User: Which surface of bacterial glucosamine-6-phosphate deaminase does this minibinder cover?

Target: MQVIVTENFDQSCEYAAKIIADVVRNKPDARLGLATGGTAEAIYPFLVREYKEKNLDFSKVSTVNLDEYVGLEPDHPQSYRYFMDRNLFDFVNIDKKNTYIVSGVGDVEKNLADFKQKLSEKPIDIQLLGIGPNGHIGFNEPGSALKLSAHIETLNESTIQANSRFFQNKDEVPRRAITMGIGDIMRAKRIVLVATGEKKADAIRGLILGDELNFNNPSTVIKVHPDATVIIDRELANIVGYKAE

Starting binder: MSFAGFTNEEYDLLQDIVDGEDDGEVDEEYLKLVERVLKKLEKILEELEEEGEEDEDDDDDDVIQKARKRRVKRYIKYFRRRREELEEELEEQ

Advisor: Binder helix 1 and the following loop lie near target Gly38, Pro133 and the stretch from Thr196 to Lys200. Helix 3 runs from target Pro45, Phe46 and Arg49 across to Arg165 and Phe166. All structures and changes in binding here are computed, not measured. Each variant is compared with the template, the best design so far.

User: What does Y75F do to the binder?

Advisor: Predicted affinity stays about the same, so the starting design remains the template. Tyr75, on helix 3, only grazes target Gly38 and Glu41, and phenylalanine makes no lasting contact. The hydroxyl seems dispensable.

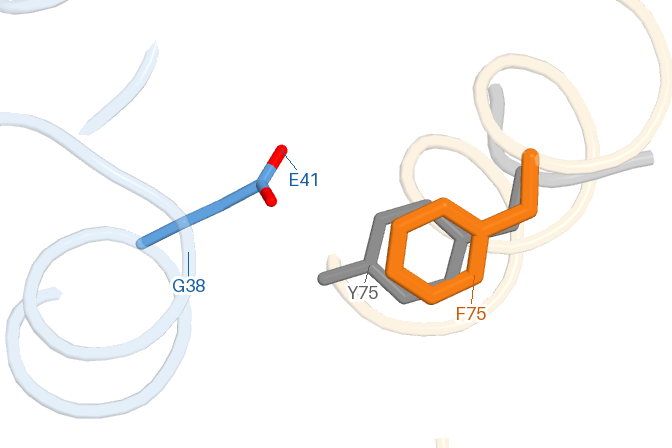
Y75F beside target Gly38 and Glu41, with the old side chain gray, the new one orange and target residues blue. Here and below, any dashes link polar atoms that lie close in one sampled model; a bond that most other predictions lack is treated as absent in the text.

User: And D19E/G20N?

Advisor: This is expected to be a much weaker binder, with no reliable placement on the target. In the template, helix 1's Asp19 forms a salt bridge with target Lys200, and loop residue Gly20 brushes target Thr159 and Ala162. Both mutations add bulk, and either could be responsible.

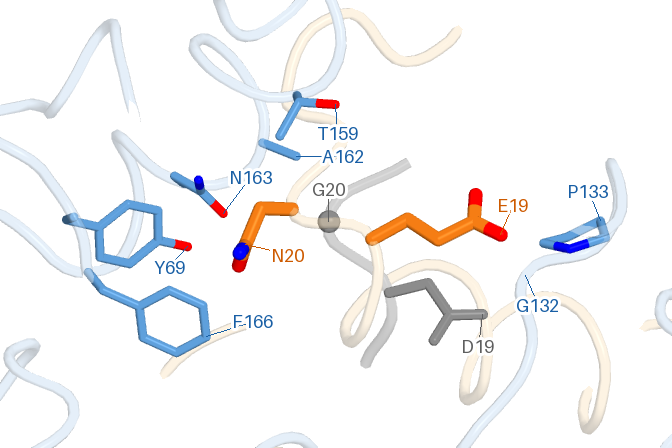
D19E/G20N laid onto the template's pose, near target Pro133, Thr159, Ala162 and Phe166.

User: What about Q15D, on helix 1?

Advisor: The modelled interaction is essentially unchanged. Gln15 lightly touches target Thr196 and Lys200. The shorter aspartate reaches only Thr196, and its charge finds no partner.

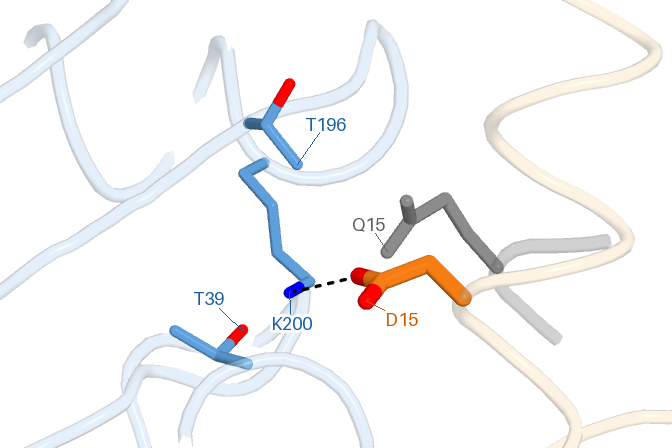
Q15D with target Thr39, Thr196 and Lys200.

User: How does V18I/E91A fare?

Advisor: Predicted affinity increases greatly, and this becomes the template. On helix 1, Val18 packs against target Gly38, whereas Ile18 just skims Gly38 and Phe166. Position 91, on helix 3, has no stable target contact either way. The contacts don't explain the gain, and neither mutation can be credited alone.

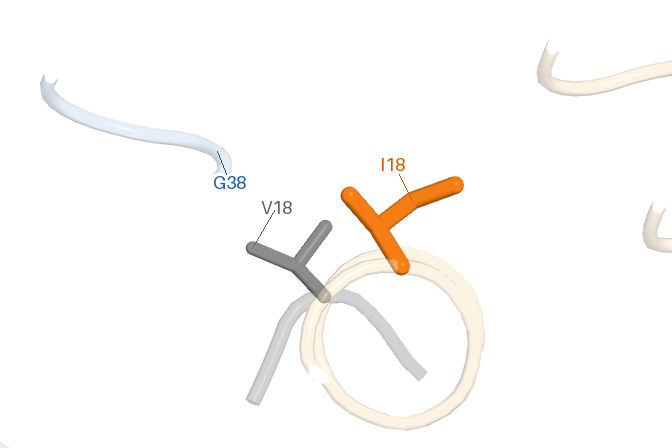
V18I next to target Gly38.

User: What happens with D16S?

Advisor: It is expected to make little difference. Helix 1's Asp16 loses its packing and salt bridge with target Lys199, while binder Gln15 gains a hydrogen bond to target Thr196. That bridge may be dispensable, or the new bond may compensate.

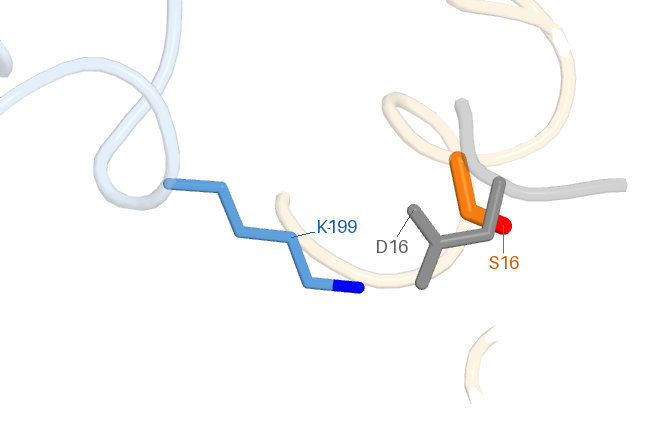
D16S beside target Lys199.

User: And M1R/R81Q?

Advisor: Predicted binding hardly moves. At the binder's N-terminus, Met1's backbone hydrogen bond to target Asp10 disappears, but neighboring Ser2 forms one instead. On helix 3, Gln81 only grazes target Arg165, which Arg81 packs against.

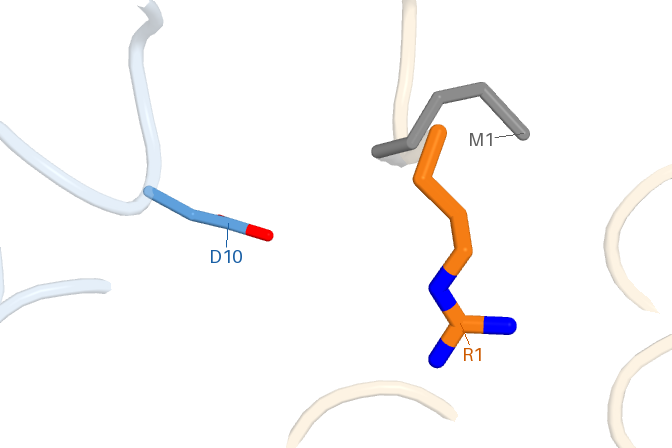
M1R near target Asp10.

User: What does Y11F/G20A do?

Advisor: The modelled interaction gets far weaker, and no convincing pose emerges. In the template, helix 1's Tyr11 rests on target Thr196 and Gly197, while Gly20 lies close to target Thr159, Ala162, Asn163 and Arg165. The missing hydroxyl or the added methyl could be the cause; this pair cannot separate them.

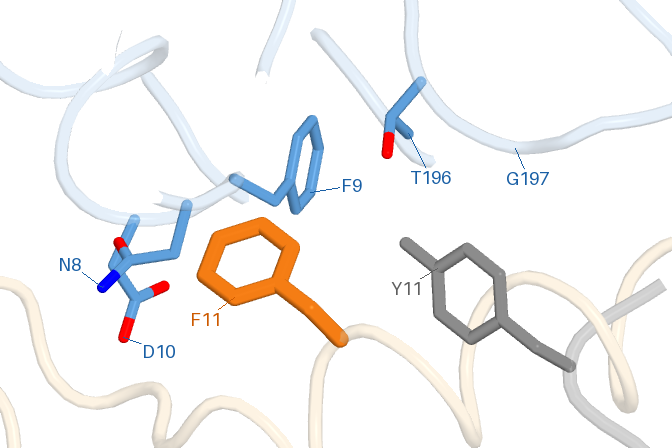
Y11F laid onto the template's pose, with target Phe9, Thr196 and Gly197.

User: How about D19Y/I64T?

Advisor: It is predicted to weaken binding sharply, leaving the binder's placement uncertain. In this template, Asp19 hydrogen-bonds to the backbone of target Gly38, and helix 3's Ile64 sits on target Pro45, Phe46 and Arg49. Tyrosine may crowd the first site, and polar threonine may poorly cover the second, largely hydrophobic one.

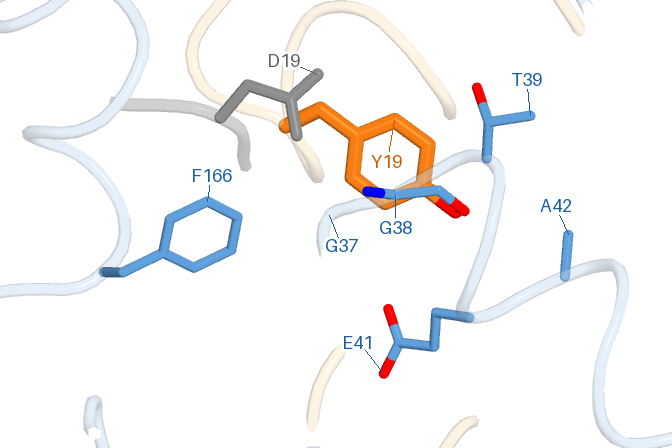
D19Y among target Gly37, Gly38, Thr39 and Phe166.

User: And D19T alone?

Advisor: Predicted affinity decreases steeply, again without a dependable pose. Threonine is similar in size but branched and uncharged, so small size is apparently not enough. Aspartate's short, charged side chain probably suits the target backbone at Gly38, with Lys200 nearby.

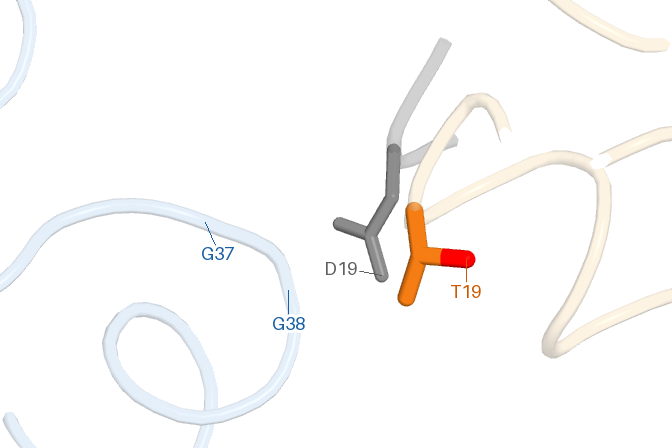
D19T beside target Gly37 and Gly38.

User: What about I64Y?

Advisor: This mutation is expected to hurt considerably. Tyr64 keeps target Pro45, reaches Val48 and Lys52 and hydrogen-bonds to Arg49, but loses Phe46. Farther away, binder Tyr11 leaves target Thr196 and Gly197. The large ring seems to shift the whole binder.

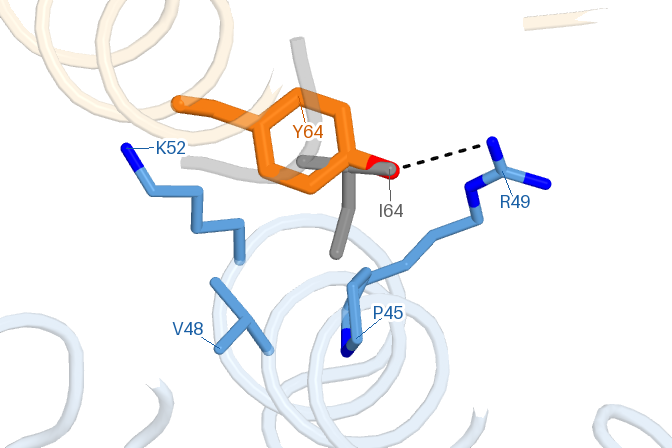
I64Y with target Pro45, Val48, Arg49 and Lys52, the old binder laid onto the new pose.

User: What comes of M1Y/Y78V?

Advisor: Predicted affinity holds roughly steady. Tyr1 loses Met1's backbone bond to target Asp10. On helix 3, valine packs against target Phe166 as Tyr78 does, suggesting that a smaller hydrophobic side chain can serve there.

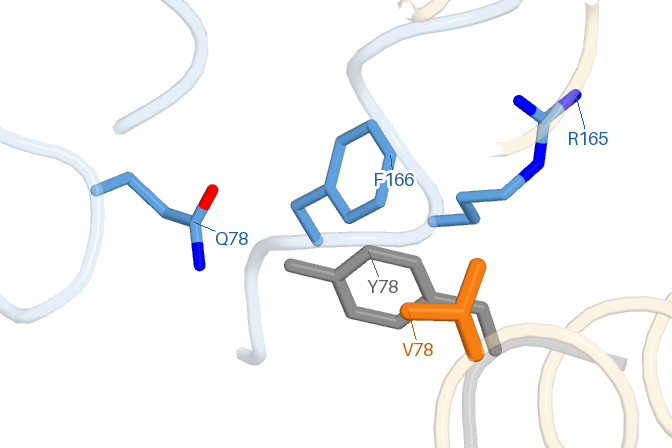
Y78V with target Gln78, Arg165 and Phe166.

User: And D12Y/G20L?

Advisor: The modelled interaction gets weaker. On helix 1, Tyr12 removes Asp12's like-charge pairing with target Glu198, packs on Ile239 and hydrogen-bonds to Glu235, while Leu20 reaches target Phe166. However, binder Tyr11 and Gln15 lose their contacts at target Thr196. The added bulk may displace the helix, though which mutation does so is unclear.

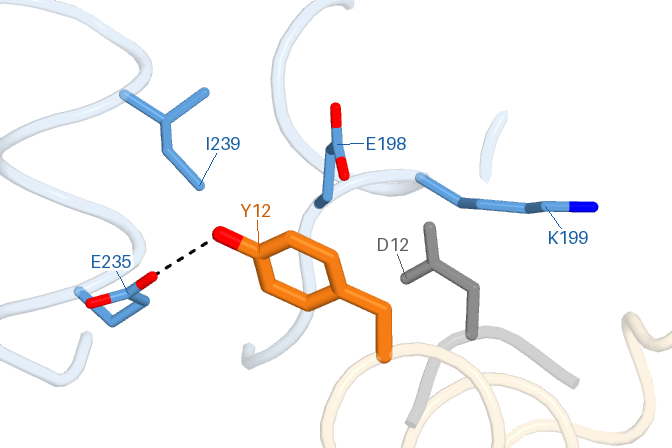
D12Y with target Glu198, Lys199, Glu235 and Ile239.

User: What does D16E do?

Advisor: It is expected to be a weaker binder. Glutamate retains both the packing and the salt bridge with target Lys199, so the contacts offer no explanation. Since serine is tolerated, extra length may matter more than charge.

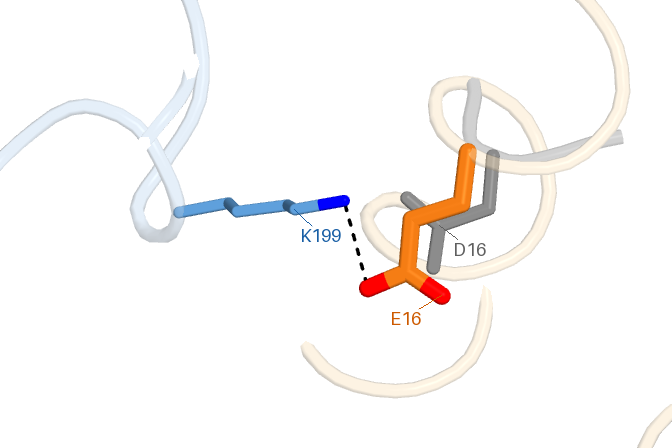
D16E beside target Lys199.

User: How does E21S/E85I turn out?

Advisor: Predicted affinity decreases. Loop residue Glu21 packs on target Pro133 and hydrogen-bonds to His136, while serine only brushes Ala162 and Arg165. On helix 3, Ile85 loses Glu85's faint contact with target Arg165. Helix 1 also loses contacts at target Thr196, so the loop may help position it, but the mutations are not separated.

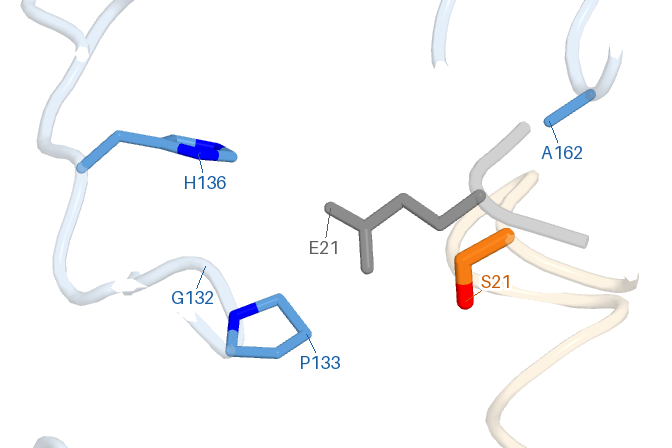
E21S near target Gly132, Pro133, His136 and Ala162.

User: What about Y11F by itself?

Advisor: It is predicted to strengthen binding, and it joins the template. Phe11 keeps target Thr196 and Gly197 and adds packing on Phe9, a neighbor that plausibly suits a nonpolar ring. Binder Gln15 also gains a hydrogen bond to target Thr196. This points to G20A as the likely trouble in Y11F/G20A.

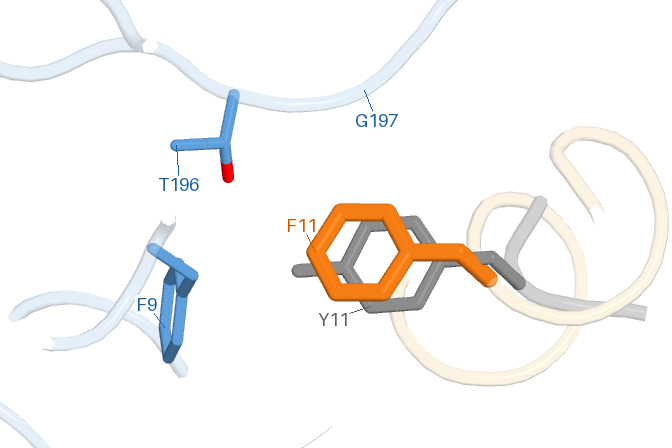
Y11F with target Phe9, Thr196 and Gly197.

User: And S2H/E21F?

Advisor: The modelled interaction gets much weaker. His2 loses Ser2's hydrogen bond to target Asp10. Phe21 packs on target His136, where Glu21 now makes only light contact, but loses touch with Pro133. Both variants replacing Glu21 lower predicted affinity, although each carries a second mutation.

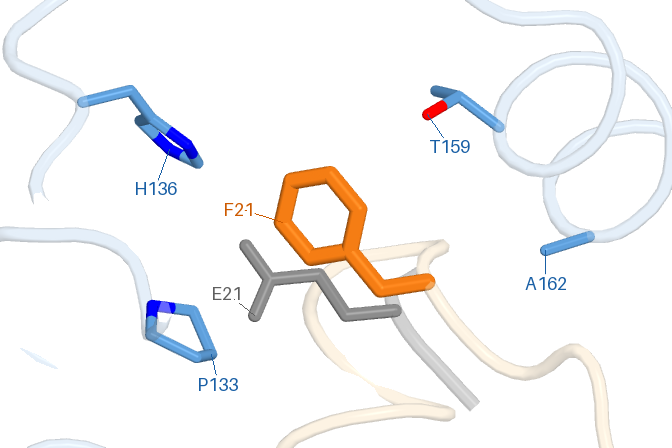
E21F with target Pro133, His136, Thr159 and Ala162.

User: What does I17V do?

Advisor: It is expected to help, and it is carried forward. Helix 1's Ile17 grazes target Arg165 and Phe166, and valine only Phe166. Elsewhere, binder Gln15 gains packing on target Gly197, and binder Arg71 a salt bridge with target Asp10. The smaller side chain may let the binder settle better.

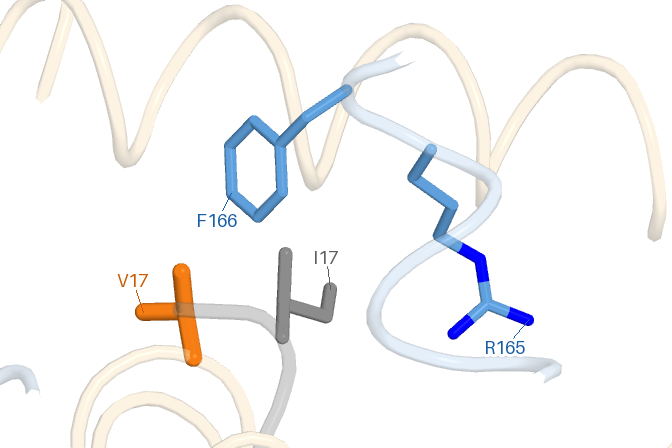
I17V beside target Arg165 and Phe166.

User: Which design is best overall?

Advisor: The one combining Y11F/I17V/V18I/E91A, which has a confidently modelled interface and far higher predicted affinity than the start.

Final binder: MSFAGFTNEEFDLLQDVIDGEDDGEVDEEYLKLVERVLKKLEKILEELEEEGEEDEDDDDDDVIQKARKRRVKRYIKYFRRRREELEEELAEQ

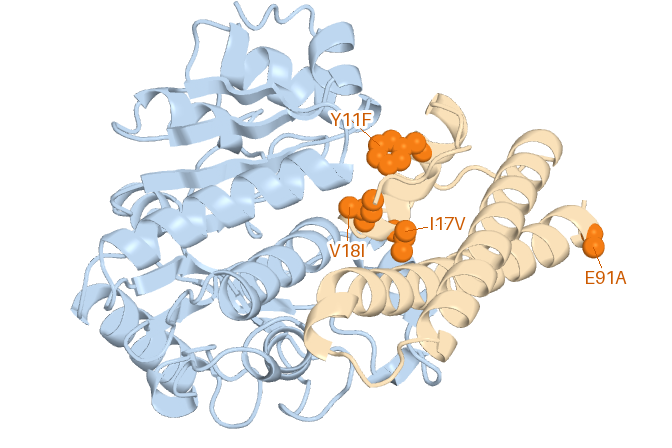
The final complex, with the target pale blue, the binder pale orange and side chains that differ from the start as orange spheres.

User: So what does this target want from a binder?

Advisor: The predictions favor phenylalanine at binder position 11, against target Phe9, and valine at 17. They favor Ile18 by target Gly38, though it is only tried together with Ala91. Asp19, which pairs with target Lys200, appears especially hard to replace. Gly20 and Glu21 also look worth keeping, on evidence from paired mutations.

On helix 3, they favor isoleucine at 64, against target Pro45, Phe46 and Arg49, and accept tyrosine or valine at 78, against target Phe166. Binder positions 1, 15, 75 and 81 tolerate the changes tried. The models argue against glutamate at 16, added bulk at 19 or 20, and tyrosine at 64, whose new local contacts come with losses across the interface.